Designing an antibody Fv against a DUF3489 domain

The chemical problem at this site is how to cover a mixed surface, where lysines and arginines lie among polar loop residues and small hydrophobic patches. Any polar group that loses its water needs a new partner. The target is a DUF3489 domain-containing protein from Hyphomicrobiales. All structures and binding outcomes here are computed predictions, not assay measurements.

Target sequence: MAPGRGEPPVTKISKSSKNAVASTKAQKIISLLQRNAGATIAELSKATGWQAHSVRGFLSGTLKKRGFQIKSSQKEGKPRRYVIAGGDQ

Starting Fv: VH: EVQLVESGAEVKKPGSSVKVSCMASGGSFSNSAFSWVRQAPGQGLEWMGGIILRFGLTNYAQKFQGRVTITADASTSTVYMELSSLRSEDTAVYYCARDISVDDDDYGNDAMDVWGQGTTVTVSS VL: QSALTQPASLSGSPGQSITISCSGSSSNIGFGDYVSWYQQHPGKAPKLIIYDVSKRSSGVSDRLSGSKSGTTASLTISGLQAEDEADYYCSSRTSGGKAVFGGGTKLTVL

In silico complex, binder last:
């Protein structure tokens, strides 16, 4: 099971139900990244059930392809936080 | 205790610009986000834009895009809002507000928990 | 035109409960759980009363509660008192990383 819960399915679940779940996970990531504090990879993993590498791939691949610009910032001793720097500003 | 103190009232002519300041005390300035909200006489609240200092990002309401500029000066813990090409309908009270944070080191939510006293800007011909 | 629709006015008697609605869309209230409510007395700056849909700001009475269903948020005030007479605004973050306010509701306590 490569990417964890909520990844594009390889099962016989109906296509509309499958797409709704995947869309909901993607929307959750985008919603968390558009708040002022952004999110850490760990927070995004917890919110989606995805493994960290799948979250990172979504940020660097899928969101980049959709035209989002991602910024990040790290305070000493704290995990890096990511934010969408506007998709259509 | 976080407090926001805005600059004094302004009277401006149409076509000019105004720059309102908002000095923050208490809390962590560089980890905060701030919004500017205006209220014309007898009208509701209108979000103009905001600044997220941690990421150096600004966002503006479409209505004000191209006329509003929000900046900050960390050395004085001050946020500024400049509105250009003023018209009589820009007569309003201008508020700065800071986002609420529910986490110690990171601000979490985008609600505006601390407000300045408001700056009255009157644009008259 | 406000992106969030509130009734322009509501009234109630002392001791009653009232609910102020805030209707939006999938791009704001339905986008995430970022609804807040503000109370404004005449001549004063707005005051945050509810954030994250249902959390009360510090010092706010438990008579005030917030909720949402789909794209509609609600503020309920139980046990109305004279000091509840004020203007009330909902606000939400949007999918474009911005914020919007409702048009406001003038609450009168009779």
């Amino acid at each position: 099971m490569a990417p964890g819960r909520g990844e594009p399915p390889v099962t016989k679940i109906s296509k509309s139900s499958k797409n709704a779940v995947a869309s909901t996970k993607a929307q959750k990531i985008i919603s968390l990244l558009q708040r002022n504090a952004g999110a850490t990879i760990a927070e995004l993993s917890k919110a989606t059930g995805w493994q960290a590498h799948s979250v990172r791939g979504f940020l660097s691949g899928t969101l980049k392809k959709r035209g989002f610009q991602i910024k990040s910032s790290q305070k000493e001793g704290k995990p890096r936080r990511y934010v969408i720097a506007g998709g259509d500003q | 205790e976080v407090q926001l103190v805005e600059s004094g009232a302004e009277v401006k002519k149409p076509g000019s610009s105004v720059k309102v300041s908002c000095m923050a005390s208490g809390g962590s300035f560089s980890n905060s986000a701030f919004s500017w909200v205006r209220q014309a006489p007898g009208q509701g609240l209108e979000w103009m834009g905001g600044i997220i200092l941690r990421f150096g990002l600004t966002n503006y309401a479409q209505k004000f895009q191209g006329r509003v500029t929000i900046t900050a000066d960390a050395s004085t813990s001050t946020v500024y809002m400049e509105l250009s090409s003023l018209r009589s309908e820009d007569t309003a009270v201008y508020y700065c507000a800071r986002d609420i944070s529910v986490d110690d080191d990171d601000y979490g939510n985008d609600a505006m928990d601390v407000w300045g006293q408001g700056t009255t800007v009157t644009v008259s011909s | 035109q406000s992106a969030l629709t509130q009734p322009a006015s509501l009234s109630g008697s002392p001791g009653q409960s009232i609910t102020i609605s805030c209707s939006g869309s999938s791009s704001n209230i339905g986008f995430g759980d970022y609804v807040s409510w503000y109370q404004q007395h005449p001549g004063k700056a707005p005051k945050l009363i509810i954030y994250d849909v249902s959390k009360r700001s510090s010092g706010v009475s438990d008579r005030l509660s917030g909720s949402k269903s789909g794209t509609t948020a609600s503020l309920t005030i139980s046990g109305l008192q004279a000091e509840d007479e004020a203007d009330y605004y909902c606000s939400s973050r949007t999918s474009g990383g911005k914020a919007v306010f409702g048009g406001g509701t003038k609450l009168t306590v009779l």

HC and LC mark the binder's heavy and light chains, and numbering is sequential along each chain.

The first variant tries HC N to D at position 31 and HC I to R at position 52, and predicted binding rises. In CDR-H1, the aspartate keeps the asparagine's packing against target K75 and adds a salt bridge. In CDR-H2, the arginine lies against target N36 as the isoleucine does, but also hydrogen bonds to the target backbone at R35 and I84. Either could explain the gain, and both enter the working design.

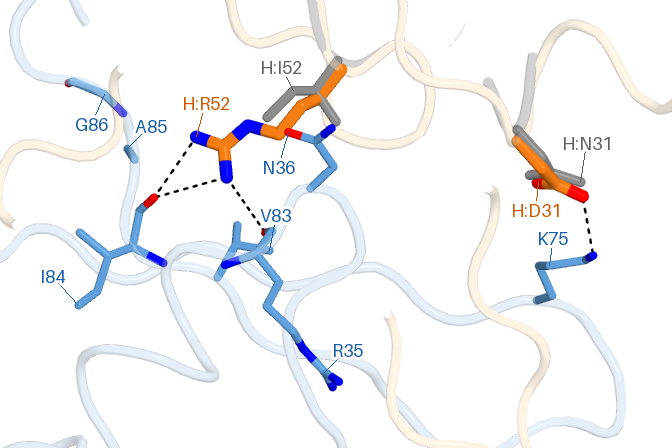
HC N to D at position 31 and I to R at position 52 near target R35, N36, K75 and I84, with old side chains gray, new ones orange and target residues blue. Each close-up shows one of several predicted models, with close polar atoms joined by dashes; only those that persist from model to model count as bonds in the text.

The predicted consequence of LC F to I at position 31 with LC R to S at position 93 is weakened binding. The CDR-L1 phenylalanine rests on target Q27, I30 and S31, whereas isoleucine meets only T24. In CDR-L3, the short serine loses the arginine's hydrogen bond to target N36. This variant cannot separate the two losses, and neither substitution is kept.

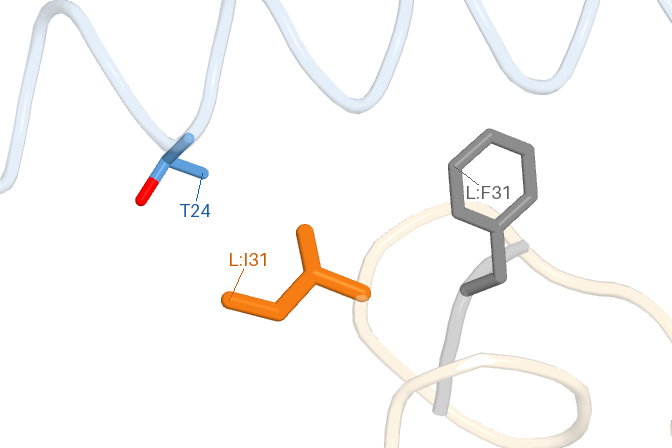
LC F to I at position 31 beside target T24, with the old binder overlaid on the new pose.

With HC F to Y at position 55 and HC L to R at position 57 in place, modelled binding is far weaker than for the working design. Both make CDR-H2 more polar. The tyrosine hydrogen bonds to target S72 and S73 but gives up packing on A37 and R81, while the arginine leaves the leucine's spot on target K71 and A85 for Q34 and G86. The pose shifts, and the new polar contacts apparently cannot repay the disturbed packing. The pair is dropped.

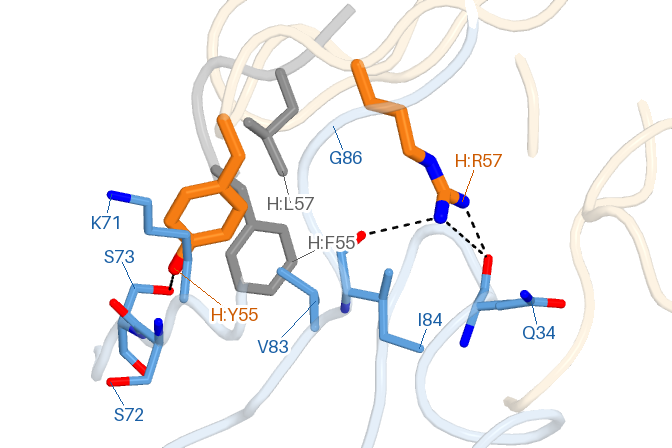
HC F to Y at position 55 and L to R at position 57 among target Q34, K71, S72, S73 and V83.

Put simply, LC G to S at position 96 makes the binder stick about as before, per the model. This CDR-L3 position only grazes target Q34, and serine merely adds a brush with G86. Glycine stays.

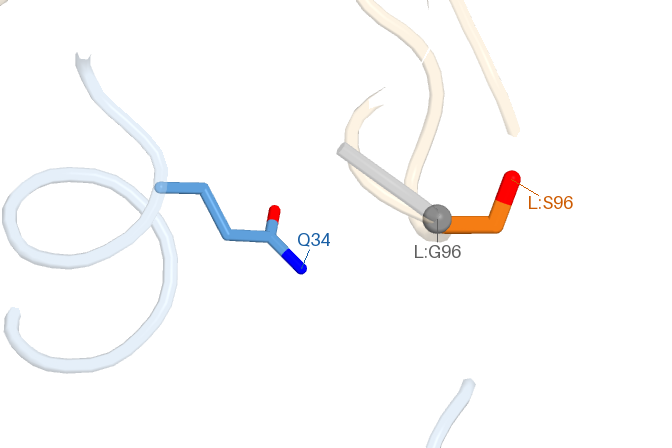
LC G to S at position 96 near target Q34.

Once HC G to A at position 56 is in the sequence, expected affinity is essentially unchanged. The CDR-H2 glycine has no lasting contact, and the added methyl scarcely reaches target K71. It is not adopted.

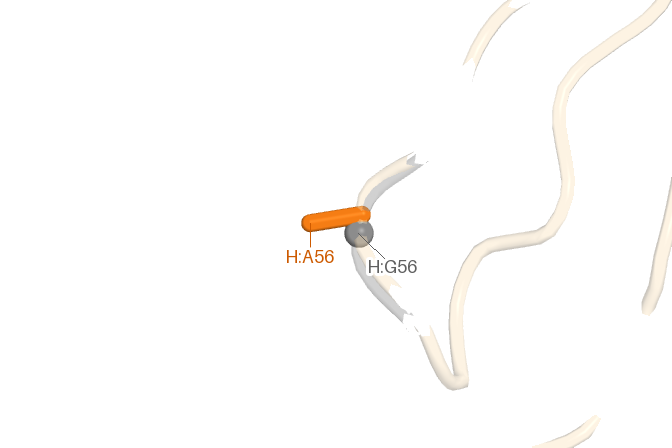
HC G to A at position 56, with no target residue close enough to draw.

Swap in LC G to L at position 97 and the binder is predicted to bind much like the working design. Where glycine skims target Q34, leucine settles against Q34, I84 and G86. Meanwhile CDR-L1 loses contacts with target Q27, which may cancel the benefit. The working design stands.

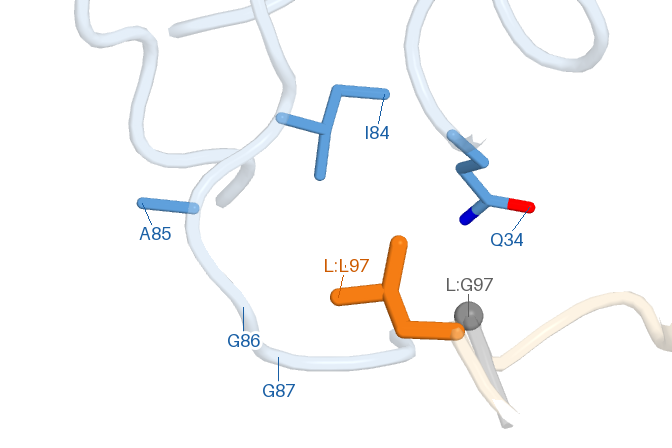
LC G to L at position 97 beside target Q34, I84 and G86.

Try LC G to Y at position 30, and binding holds steady, per the model. The glycine's backbone hydrogen bond to target Q27 disappears and the ring finds no stable partner, suggesting that this CDR-L1 contact contributes little. The tyrosine is not kept.

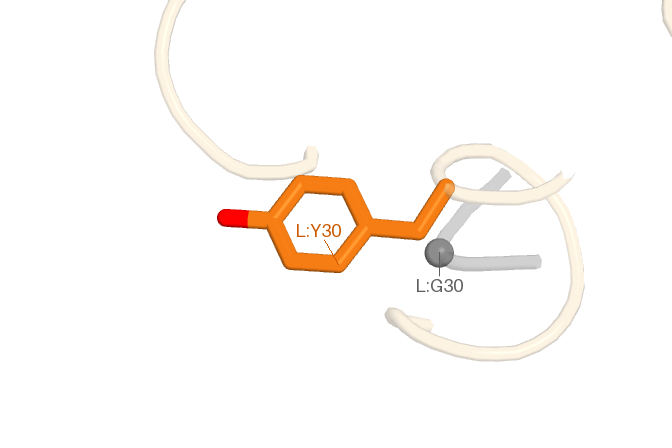
LC G to Y at position 30, with no target residue within drawing range.

The computed consequence of HC R to I at position 54 is strengthened binding. The CDR-H2 arginine presses against target K75 and R81, crowding positive charges together. Isoleucine instead packs against target A37, and its backbone hydrogen bonds to S73. Nearby, HC F55 gains target Y82 and HC I100 gains A37. Relief of repulsion and better nonpolar packing probably both help, and the substitution joins the working design.

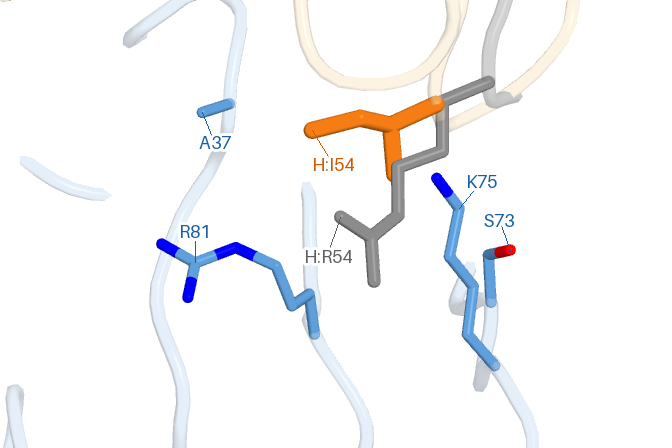
HC R to I at position 54 with target A37, S73, K75 and R81.

With HC L to Y at position 57 and HC D to L at position 99 in place, predicted binding is far weaker. In the working design, the leucine sits on target K71 and A85, and the CDR-H3 aspartate's backbone bonds to target N36. The variant cannot be placed reliably, so there are no new contacts to explain the drop. Both substitutions are discarded.

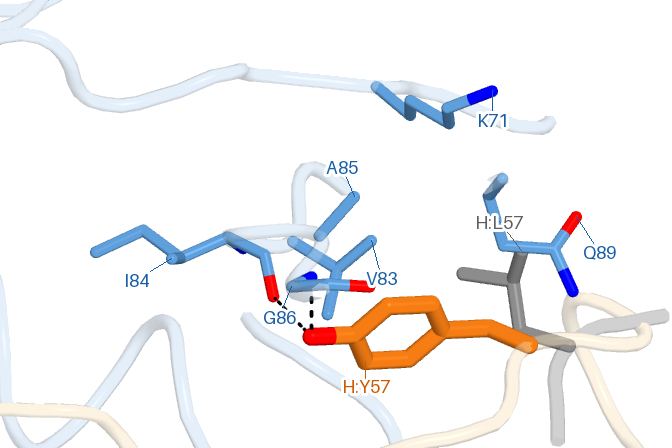
HC L to Y at position 57 near target K71, V83 and A85.

On its own, HC F to L at position 55 makes the binder stick far less tightly in the model. The ring spans target A37, S72, S73, R81, Y82 and V83, while leucine retains only S73. Hydrophobicity alone seems insufficient, and this patch of strands probably needs a broad, flat side chain. Phenylalanine stays.

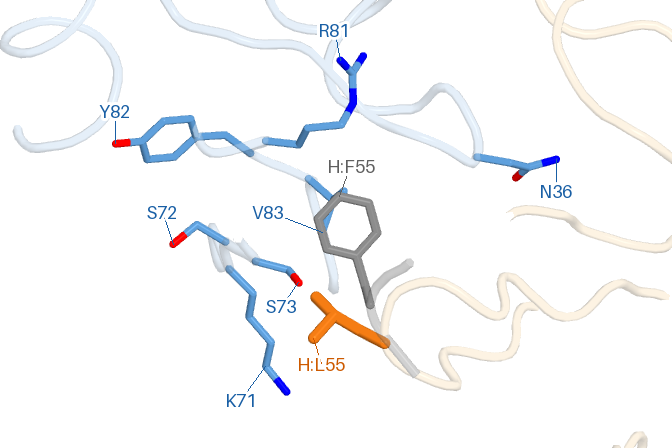
HC F to L at position 55 facing target S72, S73, R81, Y82 and V83.

Once HC R to I at position 52 and HC Y to E at position 107 are in the sequence, predicted affinity is much lower. Isoleucine still touches target N36 but cannot donate the hydrogen bond to the I84 backbone. In CDR-H3, the tyrosine's hold on target K46 and A47 gives way to a glancing contact with R35. Either loss could matter, and neither change is kept.

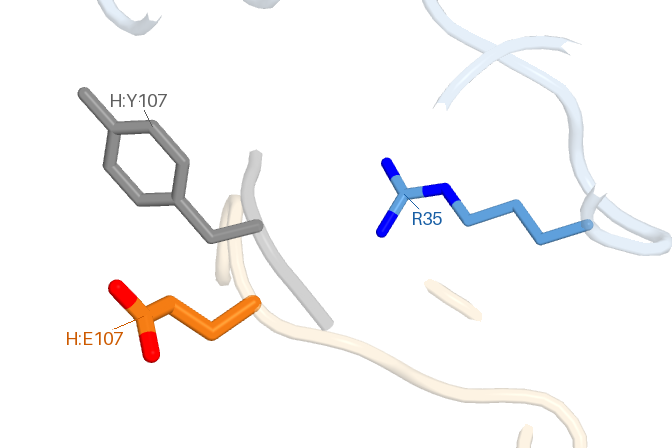
HC Y to E at position 107 near target R35, with the old binder overlaid on the new pose.

Swap in HC R to I at position 52 with LC F to I at position 31, and the Fv ends up a far weaker predicted binder. The bond to target I84 vanishes again, and LC position 31 trades its contacts with target Q27, I30 and S31 for a faint touch on S31. Two large drops share the loss of HC R52, which implicates it without isolating it. The working design is unchanged.

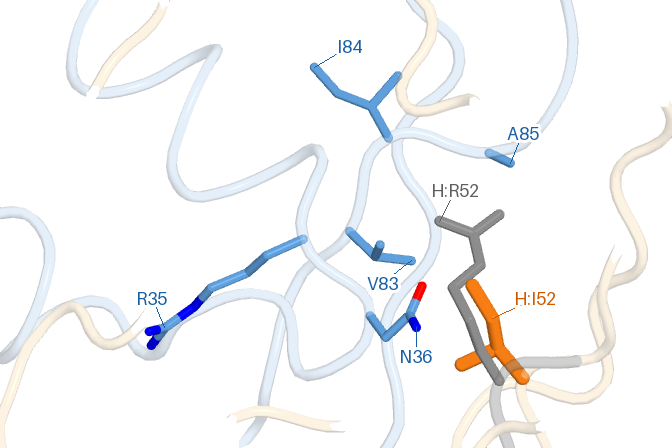
HC R to I at position 52 beside target R35, N36 and I84.

Try HC D to G at position 99 with HC I to V at position 100, and binding drops, per the model. These CDR-H3 neighbours lose, respectively, a backbone hydrogen bond to target N36 and packing on A37. Glycine may loosen the loop, and valine may be too short to reach. Neither is carried forward.

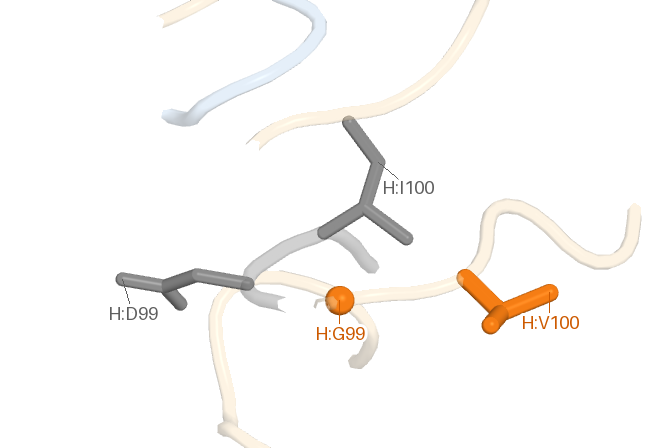
HC D to G at position 99 and I to V at position 100, with the old binder overlaid on the new pose and no target residue near enough to draw.

The predicted consequence of LC F to L at position 31 with LC G to K at position 97 is preserved binding. Leucine lets go of target Q27, I30 and S31, while lysine turns a slight touch on target Q34 into packing and bonds to the I84 backbone. The effects may offset each other, or both may be small. The pair is set aside.

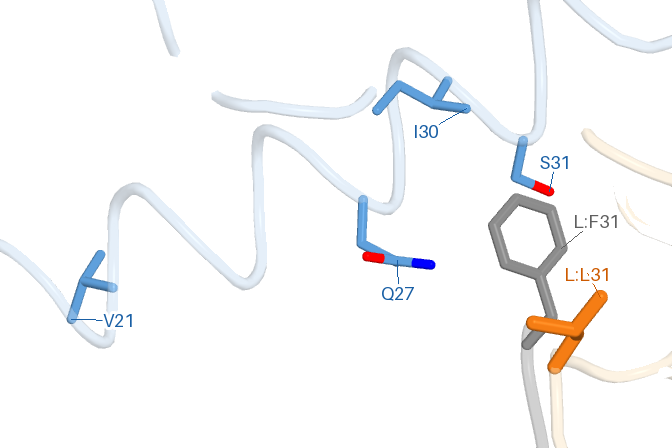
LC F to L at position 31 near target Q27, I30 and S31.

With LC F to I at position 31 and LC G to P at position 96 in place, modelled binding is stronger than for the working design. Isoleucine keeps none of the ring's contacts, but proline nestles against target I84 and G86, where glycine only grazes Q34. The pose shifts, bringing HC R52 onto target A85 and HC I54 onto R81. Proline, which may also stiffen CDR-L3, is a plausible contributor, though it is never tested alone. Both substitutions are kept.

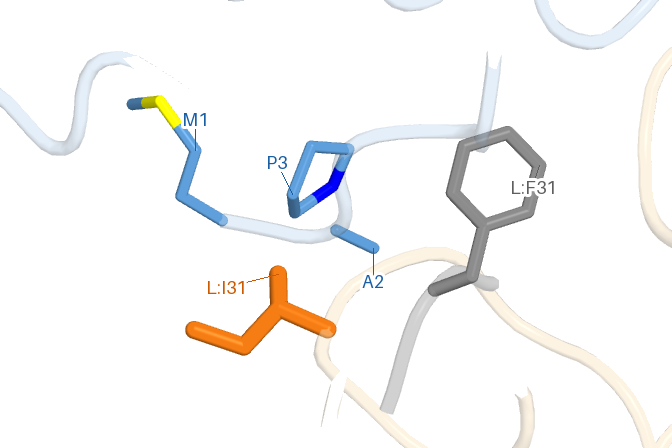
LC F to I at position 31 near target M1, A2 and P3, with the old binder overlaid on the new pose.

That variant is the best overall, with a confidently modelled interface and far better predicted binding than the start. It carries HC D31, R52 and I54, plus LC I31 and P96.

Final Fv: VH: EVQLVESGAEVKKPGSSVKVSCMASGGSFSDSAFSWVRQAPGQGLEWMGGIRLIFGLTNYAQKFQGRVTITADASTSTVYMELSSLRSEDTAVYYCARDISVDDDDYGNDAMDVWGQGTTVTVSS VL: QSALTQPASLSGSPGQSITISCSGSSSNIGIGDYVSWYQQHPGKAPKLIIYDVSKRSSGVSDRLSGSKSGTTASLTISGLQAEDEADYYCSSRTSPGKAVFGGGTKLTVL

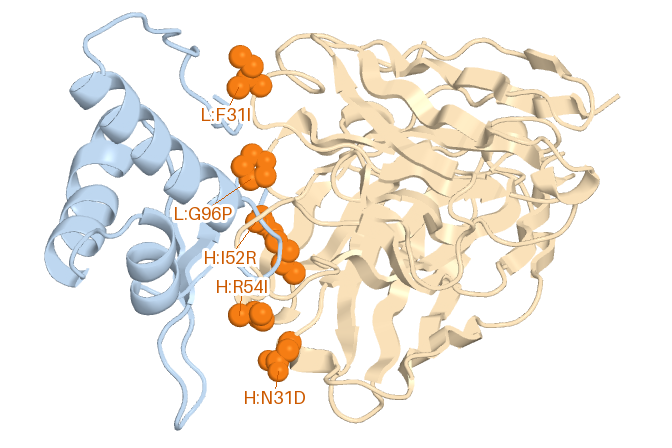
The final complex, with the target pale blue, the binder pale orange and side chains that differ from the start as orange spheres.

The predictions favor an interface built around CDR-H2: phenylalanine at HC 55 across the target's strands, an uncharged, nonpolar side chain at HC 54 beside target A37 and R81, and probably arginine at HC 52 to bond with the target backbone at I84 and A85. Around that core, HC D99 and D110 hold target N36, HC D31 pairs with target K75 and K78, and LC P96 covers target I84 and G86. LC position 31 need not be aromatic, at least alongside that proline.

The predictions argue most directly against positive charge at HC 54 and against trading the HC 55 ring for leucine. Larger, more polar residues at HC 57, and replacements for HC D99 or LC R93, also accompany weaker predicted binding, though only in paired substitutions.